Researcher: The surface this antibody Fv covers is mostly helical, with neighbouring strand and loop residues. It belongs to a ribosomal protein L51/S25/CI-B8 domain protein from Oligohymenophorea.

The target sequence is: MSSWQKLIGTNLRELRFVFCQNSQRSLGLRNYIAKNYWNLKNQNPNFPLIVRECEEADPYIIARYQYGVEKKAFAANNNEAEIENIIKTLVEQSNKVNNQMQK

The starting binder is: VH: EVQLVQSGAEVKKPGASVKVSCKASGYSFTVYYIHWVRQAPGQGLEWIGGINPYDGKTVYRRKFQGRVTMTADTSTSTVYMELSSLRSEDTAVYYCARLLFTGYAGVWGQGTLVTVSS VL: DVQVTQSPSSLSASVGDRVTITCRSSQSINSSNVKSYLSWYLHKPGKAPQLLIYEVSNRYSGVPDRFSGSGSGTDFTLTISSLQPEDFATYYCMQLYVLRITFGQGTKVEIK

Folding the sequences together gives this model.
């Protein structure tokens, strides 16, 4: 279990994943979710880990932070490891996002 | 078109095993759990378990733990449910269904009748 | 184990009647950080179950407007606003909670 995964519920208020069920452009995000979703959900049962499957959708990931700010990351054509790095960045940047809101 | 197509009806004797197949098409097979649900005559729907075809991880209803084995073959996009030590109470129609991450099953197999009789 | 109790177990109604079926879970899903995964299915003999409502209140594609769902926490309701002849069936609620599925016992709707 990576150290950043333990911080998901602490650093974020929500993670949302949007992807197409069939497209090649969403394959990396779909595979990441297939591998990791239930493990992450079981470790964070009270954390909103939201999956939306939409026909013809370009894939993206949204993180919601402490003061309601949302950051969107585009996920098209990323492999599983690249998807993991996107999520890690979203989790780890919470201090920067929250400090900007306190200015 | 997303489809789940199941193997044909089976007649088994008590104590035997049955293995029902569920072939998926029209979507990325490894992404979504496949769950198995049965209905015995005159009874309601009963969940048996589910499998993640990506890594073969399973979850079984406690009632079936020790008697059920679910496997997936990614080369044929097929999941299997094997139920052992069959009893007459296991006579039922067995369904496979694809579960989306939002917690619903919109696509179901056609059903496989398994009859357990002496 | 999560238990899900449906009521009534059966009912008889006429075409055009409003029908209400309730589903109660032994485990609350209503938390500020936990999403409710409750869905409703229609099942007729010889056919696979058909999804009607997902995520408590969303109608599945192609499902007529007369079907609606509501509820939160432990209590959920399926409503058929004007019963049609094709709605004769058994209805099930289904709860997904952390990889595990529980069905209600079913409600048989019979047309007079």
């Amino acid at each position: 279990m990576s150290s950043w995964q333990k911080l998901i519920g602490t650093n974020l208020r929500e993670l949302r994943f949007v992807f197409c069920q069939n497209s090649q452009r969403s394959l990396g995000l779909r595979n990441y979710i297939a591998k990791n979703y239930w493990n992450l959900k079981n470790q964070n049962p009270n954390f909103p880990l939201i999956v939306r499957e939409c026909e013809e959708a370009d894939p993206y990931i949204i993180a919601r932070y402490q003061y309601g700010v949302e950051k969107k990351a585009f996920a098209a054509n990323n492999n599983e490891a690249e998807i993991e790095n996107i999520i890690k960045t979203l989790v780890e940047q919470s201090n920067k996002v929250n400090n900007q809101m306190q200015k | 078109e997303v489809q789940l197509v199941q193997s044909g009806a089976e007649v088994k004797k008590p104590g035997a095993s049955v293995k029902v197949s569920c072939k998926a098409s029209g979507y990325s097979f490894t992404v979504y759990y496949i769950h198995w649900v049965r209905q015995a005559p005159g009874q309601g729907l009963e969940w048996i378990g589910g499998i993640n075809p990506y890594d073969g991880k399973t979850v079984y209803r406690r009632k079936f733990q020790g008697r059920v084995t679910m496997t997936a073959d990614t080369s044929t996009s097929t999941v299997y449910m094997e139920l052992s030590s069959l009893r007459s109470e296991d006579t039922a129609v067995y369904y496979c269904a694809r579960l989306l991450f939002t917690g619903y099953a919109g696509v179901w197999g056609q059903g496989t009748l398994v009859t357990v009789s002496s | 184990d999560v238990q899900v109790t449906q009521s009534p177990s059966s009912l008889s109604a006429s075409v055009g009647d409003r029908v209400t079926i309730t589903c109660r879970s032994s485990q609350s899903i209503n938390s500020s950080n936990v999403k409710s995964y409750l869905s409703w299915y229609l099942h007729k003999p010889g056919k696979a179950p058909q999804l009607l409502i997902y995520e408590v209140s969303n109608r599945y594609s192609g499902v007529p407007d007369r079907f609606s769902g509501s509820g939160s926490g432990t209590d959920f309701t399926l409503t058929i606003s004007s019963l049609q002849p094709e709605d004769f069936a058994t209805y099930y609620c289904m709860q997904l909670y952390v990889l595990r599925i529980t069905f209600g016992q079913g409600t048989k709707v019979e047309i007079k």

Modeller: Every structure and outcome here is computed, and none has experimental confirmation. H: and L: mark the binder's heavy and light chains, and residues without a prefix are the target's. Numbering runs sequentially along each chain and follows no antibody scheme.

Researcher: Up, down or flat: how does H:F101W/L:N33M affect predicted binding relative to the start?

Modeller: Down, by a lot. H:F101 in CDR-H3 sits among F19, I33, Y37, W38 and V51, with a backbone hydrogen bond to E53, while L:N33 in CDR-L1 just grazes P45, N46 and P48. The variant cannot be placed reliably on the target. Tryptophan may be too bulky for that hydrophobic patch, though the two swaps are not separated.

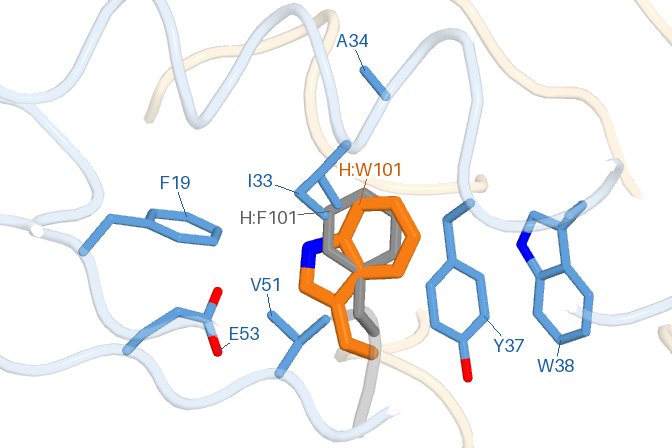
H:F101W beside F19, I33, A34, Y37, W38, V51 and E53, with the old side chain gray, the new one orange and target residues blue. Each close-up shows one of several predicted models, with close polar atoms joined by dashes; the text counts only contacts that most of the models share.

Researcher: What is the predicted consequence of H:Y33F?

Modeller: Decline, and a steep one. H:Y33 in CDR-H1 rests against W38, and with phenylalanine no dependable binding arrangement emerges. The ring is retained, which suggests that the hydroxyl matters, although the contacts show no partner for it.

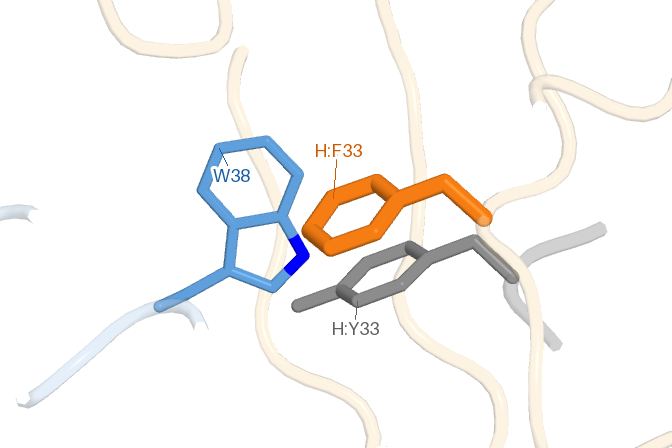
H:Y33F beside target W38.

Researcher: Does H:L100D/L:L96V show enhanced predicted affinity over the start?

Modeller: No, greatly diminished. H:L100 in CDR-H3 lies against E53 and L:L96 in CDR-L3 against W38, whereas the variant's placement is uncertain. Aspartate could repel E53, and the shorter valine could lose its reach to W38. Either or both may be responsible.

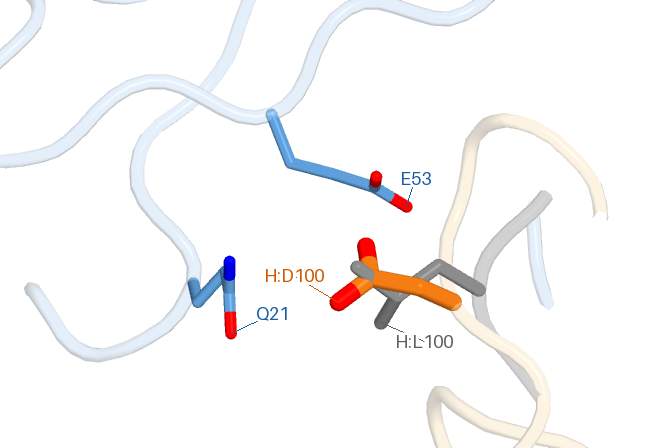
H:L100D with Q21 and E53, the variant laid onto the earlier design's pose.

Researcher: Is L:V98L expected to bind more tightly than the start?

Modeller: Yes, more tightly, and it becomes the best design so far. Valine and leucine both only brush N42 from CDR-L3, so the local contact does not explain it. Elsewhere, H:S28 now meets Q21 and hydrogen-bonds to its backbone, and H:V31 reaches F19. The hydrogen bonds from H:R98 to Q21 and from L:Y37 to target Y37 disappear.

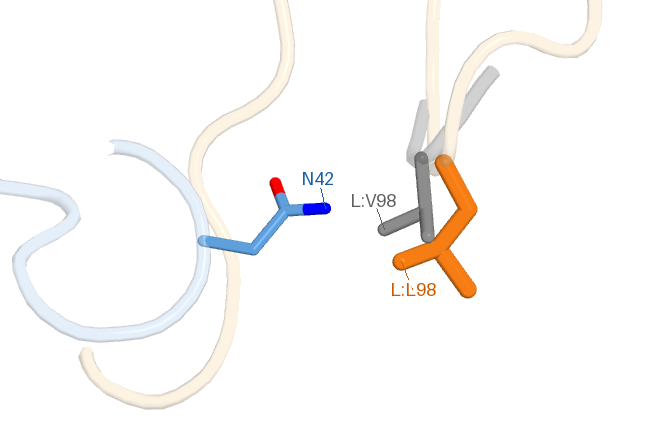
L:V98L near N42, with the old binder laid onto the new pose.

Researcher: With L:V98L carried forward, does L:Y37I tighten modelled binding?

Modeller: No; modelled binding is far weaker. L:Y37 in CDR-L1 leans on W38, while isoleucine makes no lasting target contact. Packing of H:S28 against Q21 and of L:K35 against P45 also goes. A short, branched side chain probably cannot span the gap that the ring fills.

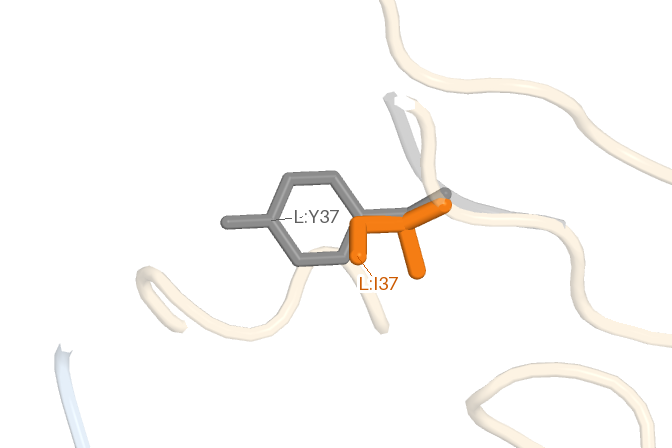
L:Y37I with the old binder laid onto the new pose and no target residue close enough to draw.

Researcher: Does H:S28G/L:L99I gain or lose predicted affinity against the best design so far?

Modeller: It loses predicted affinity. Glycine in CDR-H1 gives up serine's hydrogen bond to the Q21 backbone and hardly meets that residue. In CDR-L3, isoleucine contacts W38 as L:L99 does. The missing bond is a plausible cause, but altered branching beside W38 may also contribute.

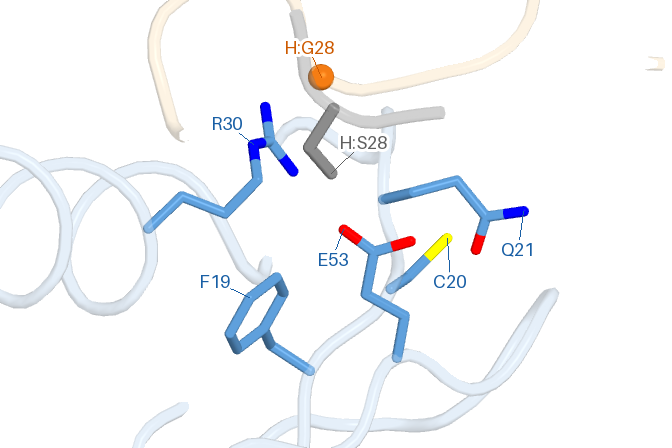
H:S28G with F19, C20, Q21, R30 and E53.

Researcher: Does H:F101L send predicted binding up or down, or leave it flat?

Modeller: Down, sharply. In the best design so far, H:F101 nestles against I33, Y37, W38 and V51 and makes a backbone hydrogen bond to target Y37. Leucine yields no trustworthy complex. Hydrophobicity alone seems insufficient here, and the broad, flat ring probably supplies the fit.

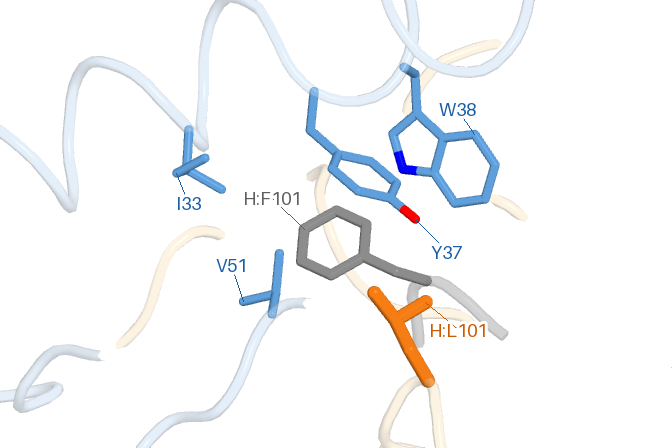
H:F101L among target I33, Y37, W38 and V51.

Researcher: What word describes the computed effect of H:S28W/H:N52R?

Modeller: Decline. H:S28 and the CDR-H2 residue H:N52 hydrogen-bond to the backbones of Q21 and A34, respectively. The variant docks differently, with H:W28 against A34 and K35 and H:R52 against W38. These larger side chains may not fit the earlier arrangement, but neither can be blamed alone.

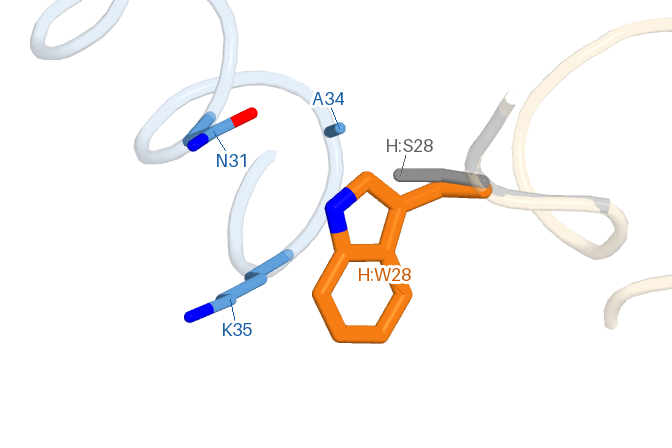
H:S28W with N31, A34 and K35, the old binder laid onto the new pose.

Researcher: Is predicted affinity enhanced by H:Y32W?

Modeller: No, heavily diminished. H:Y32 in CDR-H1 hydrogen-bonds to E53, and the tryptophan variant has no well-defined position on the target. Tyrosine's hydroxyl suits a carboxylate partner. Tryptophan can also donate a hydrogen bond, but probably from an unsuitable position on its larger ring system.

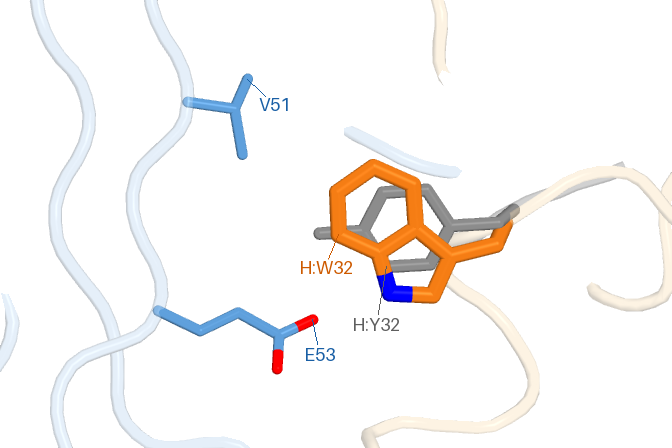
H:Y32W with V51 and E53, the variant laid onto the earlier design's pose.

Researcher: Is L:Y37F modelled to bind more tightly than the best design so far?

Modeller: No, less tightly. Where tyrosine rests on W38, phenylalanine only skims K41, and H:S28 loses its packing against Q21. The drop is smaller than with isoleucine, suggesting that both the ring and its hydroxyl contribute.

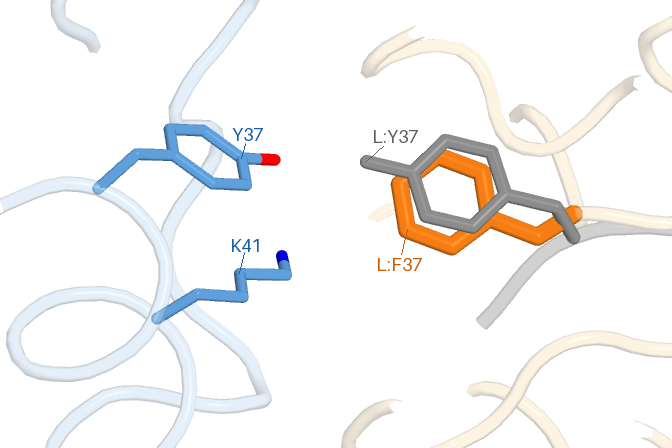
L:Y37F with target Y37 and K41, the old binder laid onto the new pose.

Researcher: Does H:F101Y give a tighter predicted hold on the target?

Modeller: No; predicted binding is weaker. Tyrosine keeps phenylalanine's packing partners and backbone hydrogen bond, but the binder shifts. L:Y37 gains contact with K41 and L:L98 with N42, while H:S28 loses its bond to Q21, H:V31 leaves F19 and L:K35 leaves K41. The added hydroxyl may be awkward in such nonpolar surroundings.

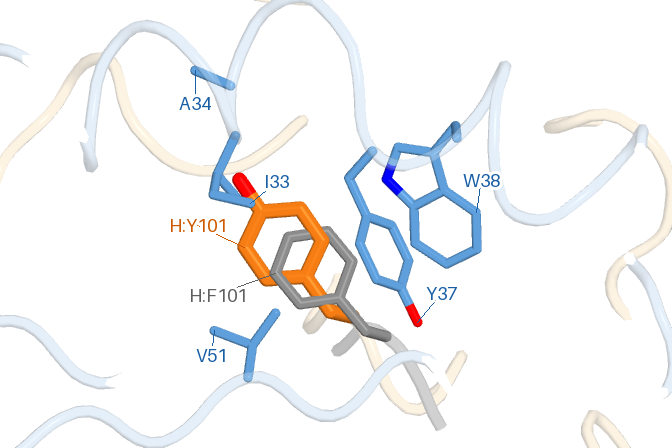
H:F101Y among target I33, A34, Y37, W38 and V51.

Researcher: Does H:S28Y/L:V34G gain or lose computed affinity?

Modeller: Neither; computed affinity is roughly conserved, and the swaps are not kept. The binder sits differently, with H:Y28 against N31, A34 and K35 in place of serine's bond to Q21. In CDR-L1, L:V34 grazes N42 and P45, while glycine has no stable contact. New packing may offset what is lost.

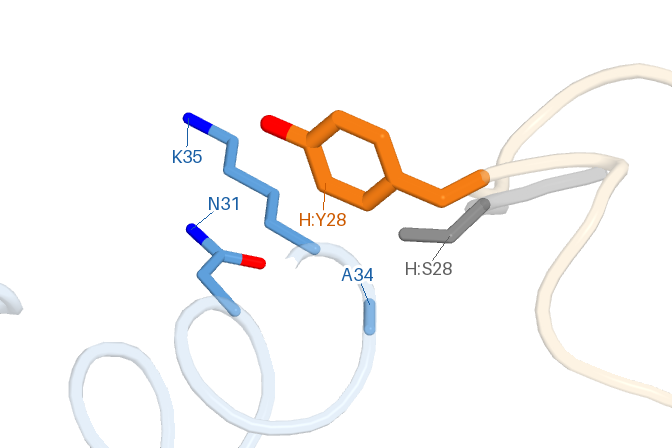
H:S28Y with N31, A34 and K35, the old binder laid onto the new pose.

Researcher: Up, down or flat for predicted binding with H:L100I?

Modeller: Down. In the best design so far H:L100 makes only glancing contact with W38, and so does isoleucine, leaving the result unexplained by contacts. Branching nearer the backbone might disturb the loop next to H:F101.

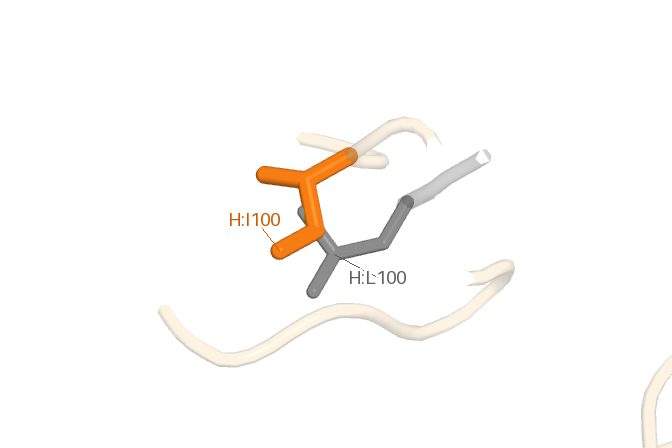
H:L100I, with no target residue near enough to draw.

Researcher: And a verdict on the predicted effect of H:S28Q?

Modeller: Improvement, making this the best design so far. Glutamine trades serine's contacts with Q21 for hydrogen bonds to R30 and N31, plausibly because its longer arm brings an amide to the helix. As the binder shifts, H:V31 moves from F19 to A34, L:Y37 regains its bond to target Y37, L:L98 settles against N42, and L:K35 leaves P45.

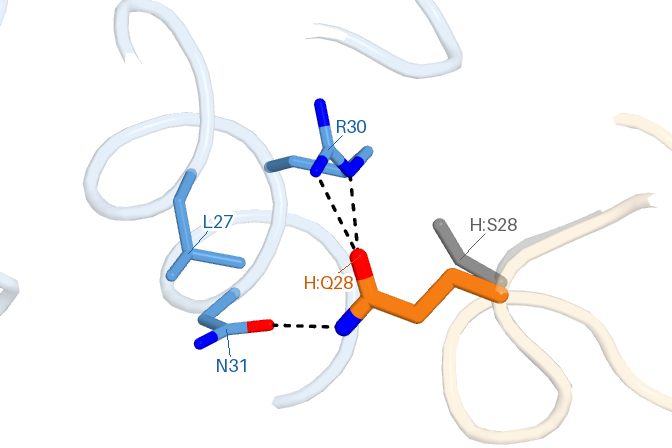
H:S28Q with L27, R30 and N31, the old binder laid onto the new pose.

Researcher: With H:S28Q retained too, is L:L99V expected to bind more tightly?

Modeller: No; expected binding is weaker. Valine still meets W38, yet the heavy chain loses the H:N52 bond to the A34 backbone, the H:Y54 bond to E80 and the H:L99 contact with W38. A shorter side chain here may change how the whole Fv sits.

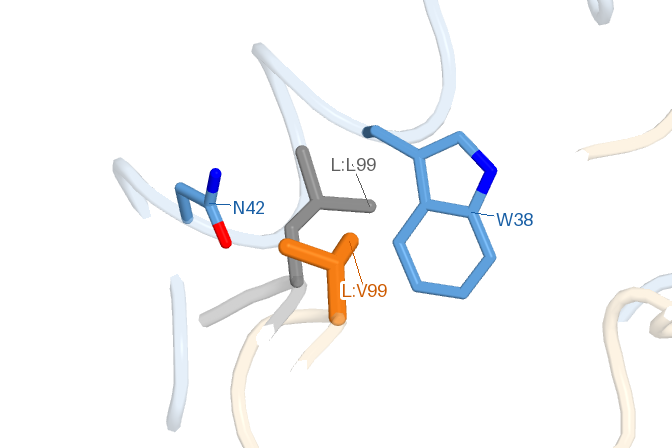
L:L99V beside W38 and N42.

Researcher: Does H:V31L/L:N30G gain or lose predicted affinity?

Modeller: It gains predicted affinity, and both swaps join the best design so far. Leucine in CDR-H1 lies against R30 and A34, as valine does. In CDR-L1, L:N30 has no persistent contact, while glycine lightly brushes N46. Leucine may fill the space better, or glycine may relax its loop, but their effects cannot be separated.

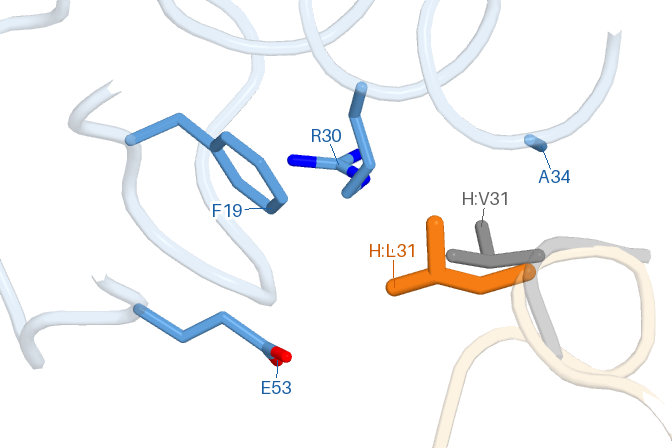
H:V31L with F19, R30, A34 and E53.

Researcher: From there, is predicted binding up, down or flat with H:N52T?

Modeller: Far down. Asparagine hydrogen-bonds to the A34 backbone, whereas threonine keeps no consistent contact, and H:Y33 comes away from W38. Threonine is also polar, but probably too short to stand in for the amide.

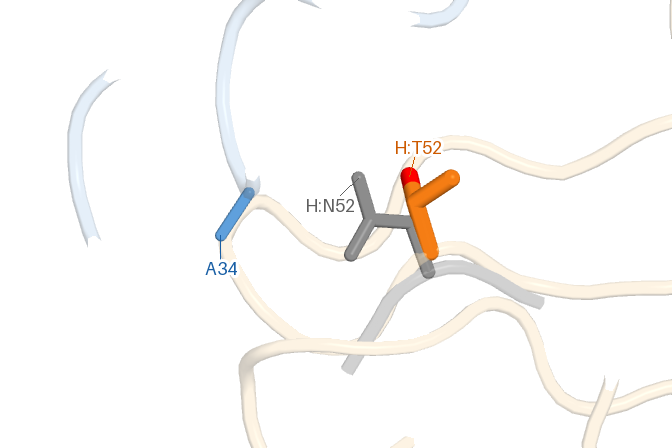
H:N52T beside target A34.

Researcher: What is the predicted consequence of H:Y54H?

Modeller: Decline. H:Y54 in CDR-H2 covers N31, A34 and K35 and hydrogen-bonds to E80, while histidine keeps only A34 and K35. H:L31 picks up F19, but H:Q28 loses its bonds to R30 and N31. The smaller ring seems unable to bridge to E80.

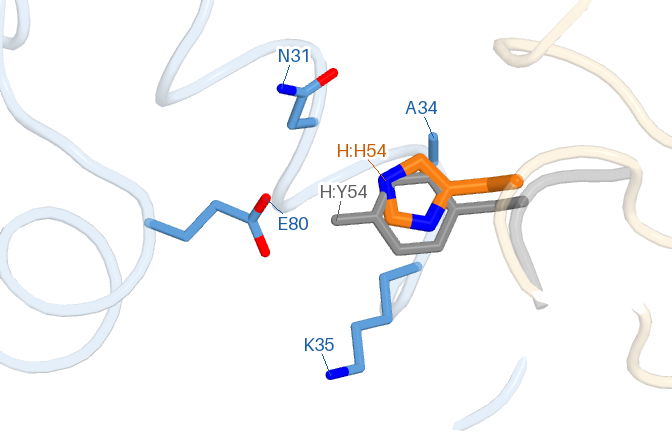
H:Y54H with N31, A34, K35 and E80.

Researcher: Which design comes out best overall?

Modeller: The one carrying H:S28Q/H:V31L/L:N30G/L:V98L. Its predicted binding is far better than the start's, and its interface is modelled with confidence.

Its sequence is: VH: EVQLVQSGAEVKKPGASVKVSCKASGYQFTLYYIHWVRQAPGQGLEWIGGINPYDGKTVYRRKFQGRVTMTADTSTSTVYMELSSLRSEDTAVYYCARLLFTGYAGVWGQGTLVTVSS VL: DVQVTQSPSSLSASVGDRVTITCRSSQSIGSSNVKSYLSWYLHKPGKAPQLLIYEVSNRYSGVPDRFSGSGSGTDFTLTISSLQPEDFATYYCMQLYLLRITFGQGTKVEIK

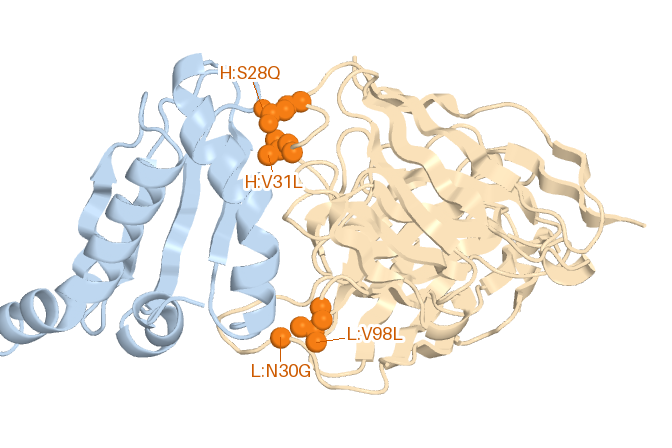
The whole final complex, with the target pale blue, the binder pale orange and side chains that differ from the start as orange spheres.

Researcher: So what does this target want from a binder?

Modeller: The predictions favor a closely fitted hydrophobic centre. Phenylalanine at H:101 suits the patch formed by I33, Y37, W38 and V51, while H:Y33, H:L99, L:Y37, L:L96 and L:L99 surround W38.

Around that centre, they favor polar groups with enough reach: H:Q28 to R30 and N31, H:Y32 to E53, H:N52 to the A34 backbone, H:Y54 to E80 and L:Y37 to target Y37. Leucine is preferred over valine at L:98 beside N42, while H:L31 and L:G30 are supported only as a pair.

They disfavor removing the hydroxyl from H:Y33 or L:Y37, replacing H:F101 with leucine or tyrosine, enlarging H:Y32, and shortening H:N52, H:Y54 or L:Y37. At H:100 and L:99, they favor keeping leucine over side chains that branch next to the backbone.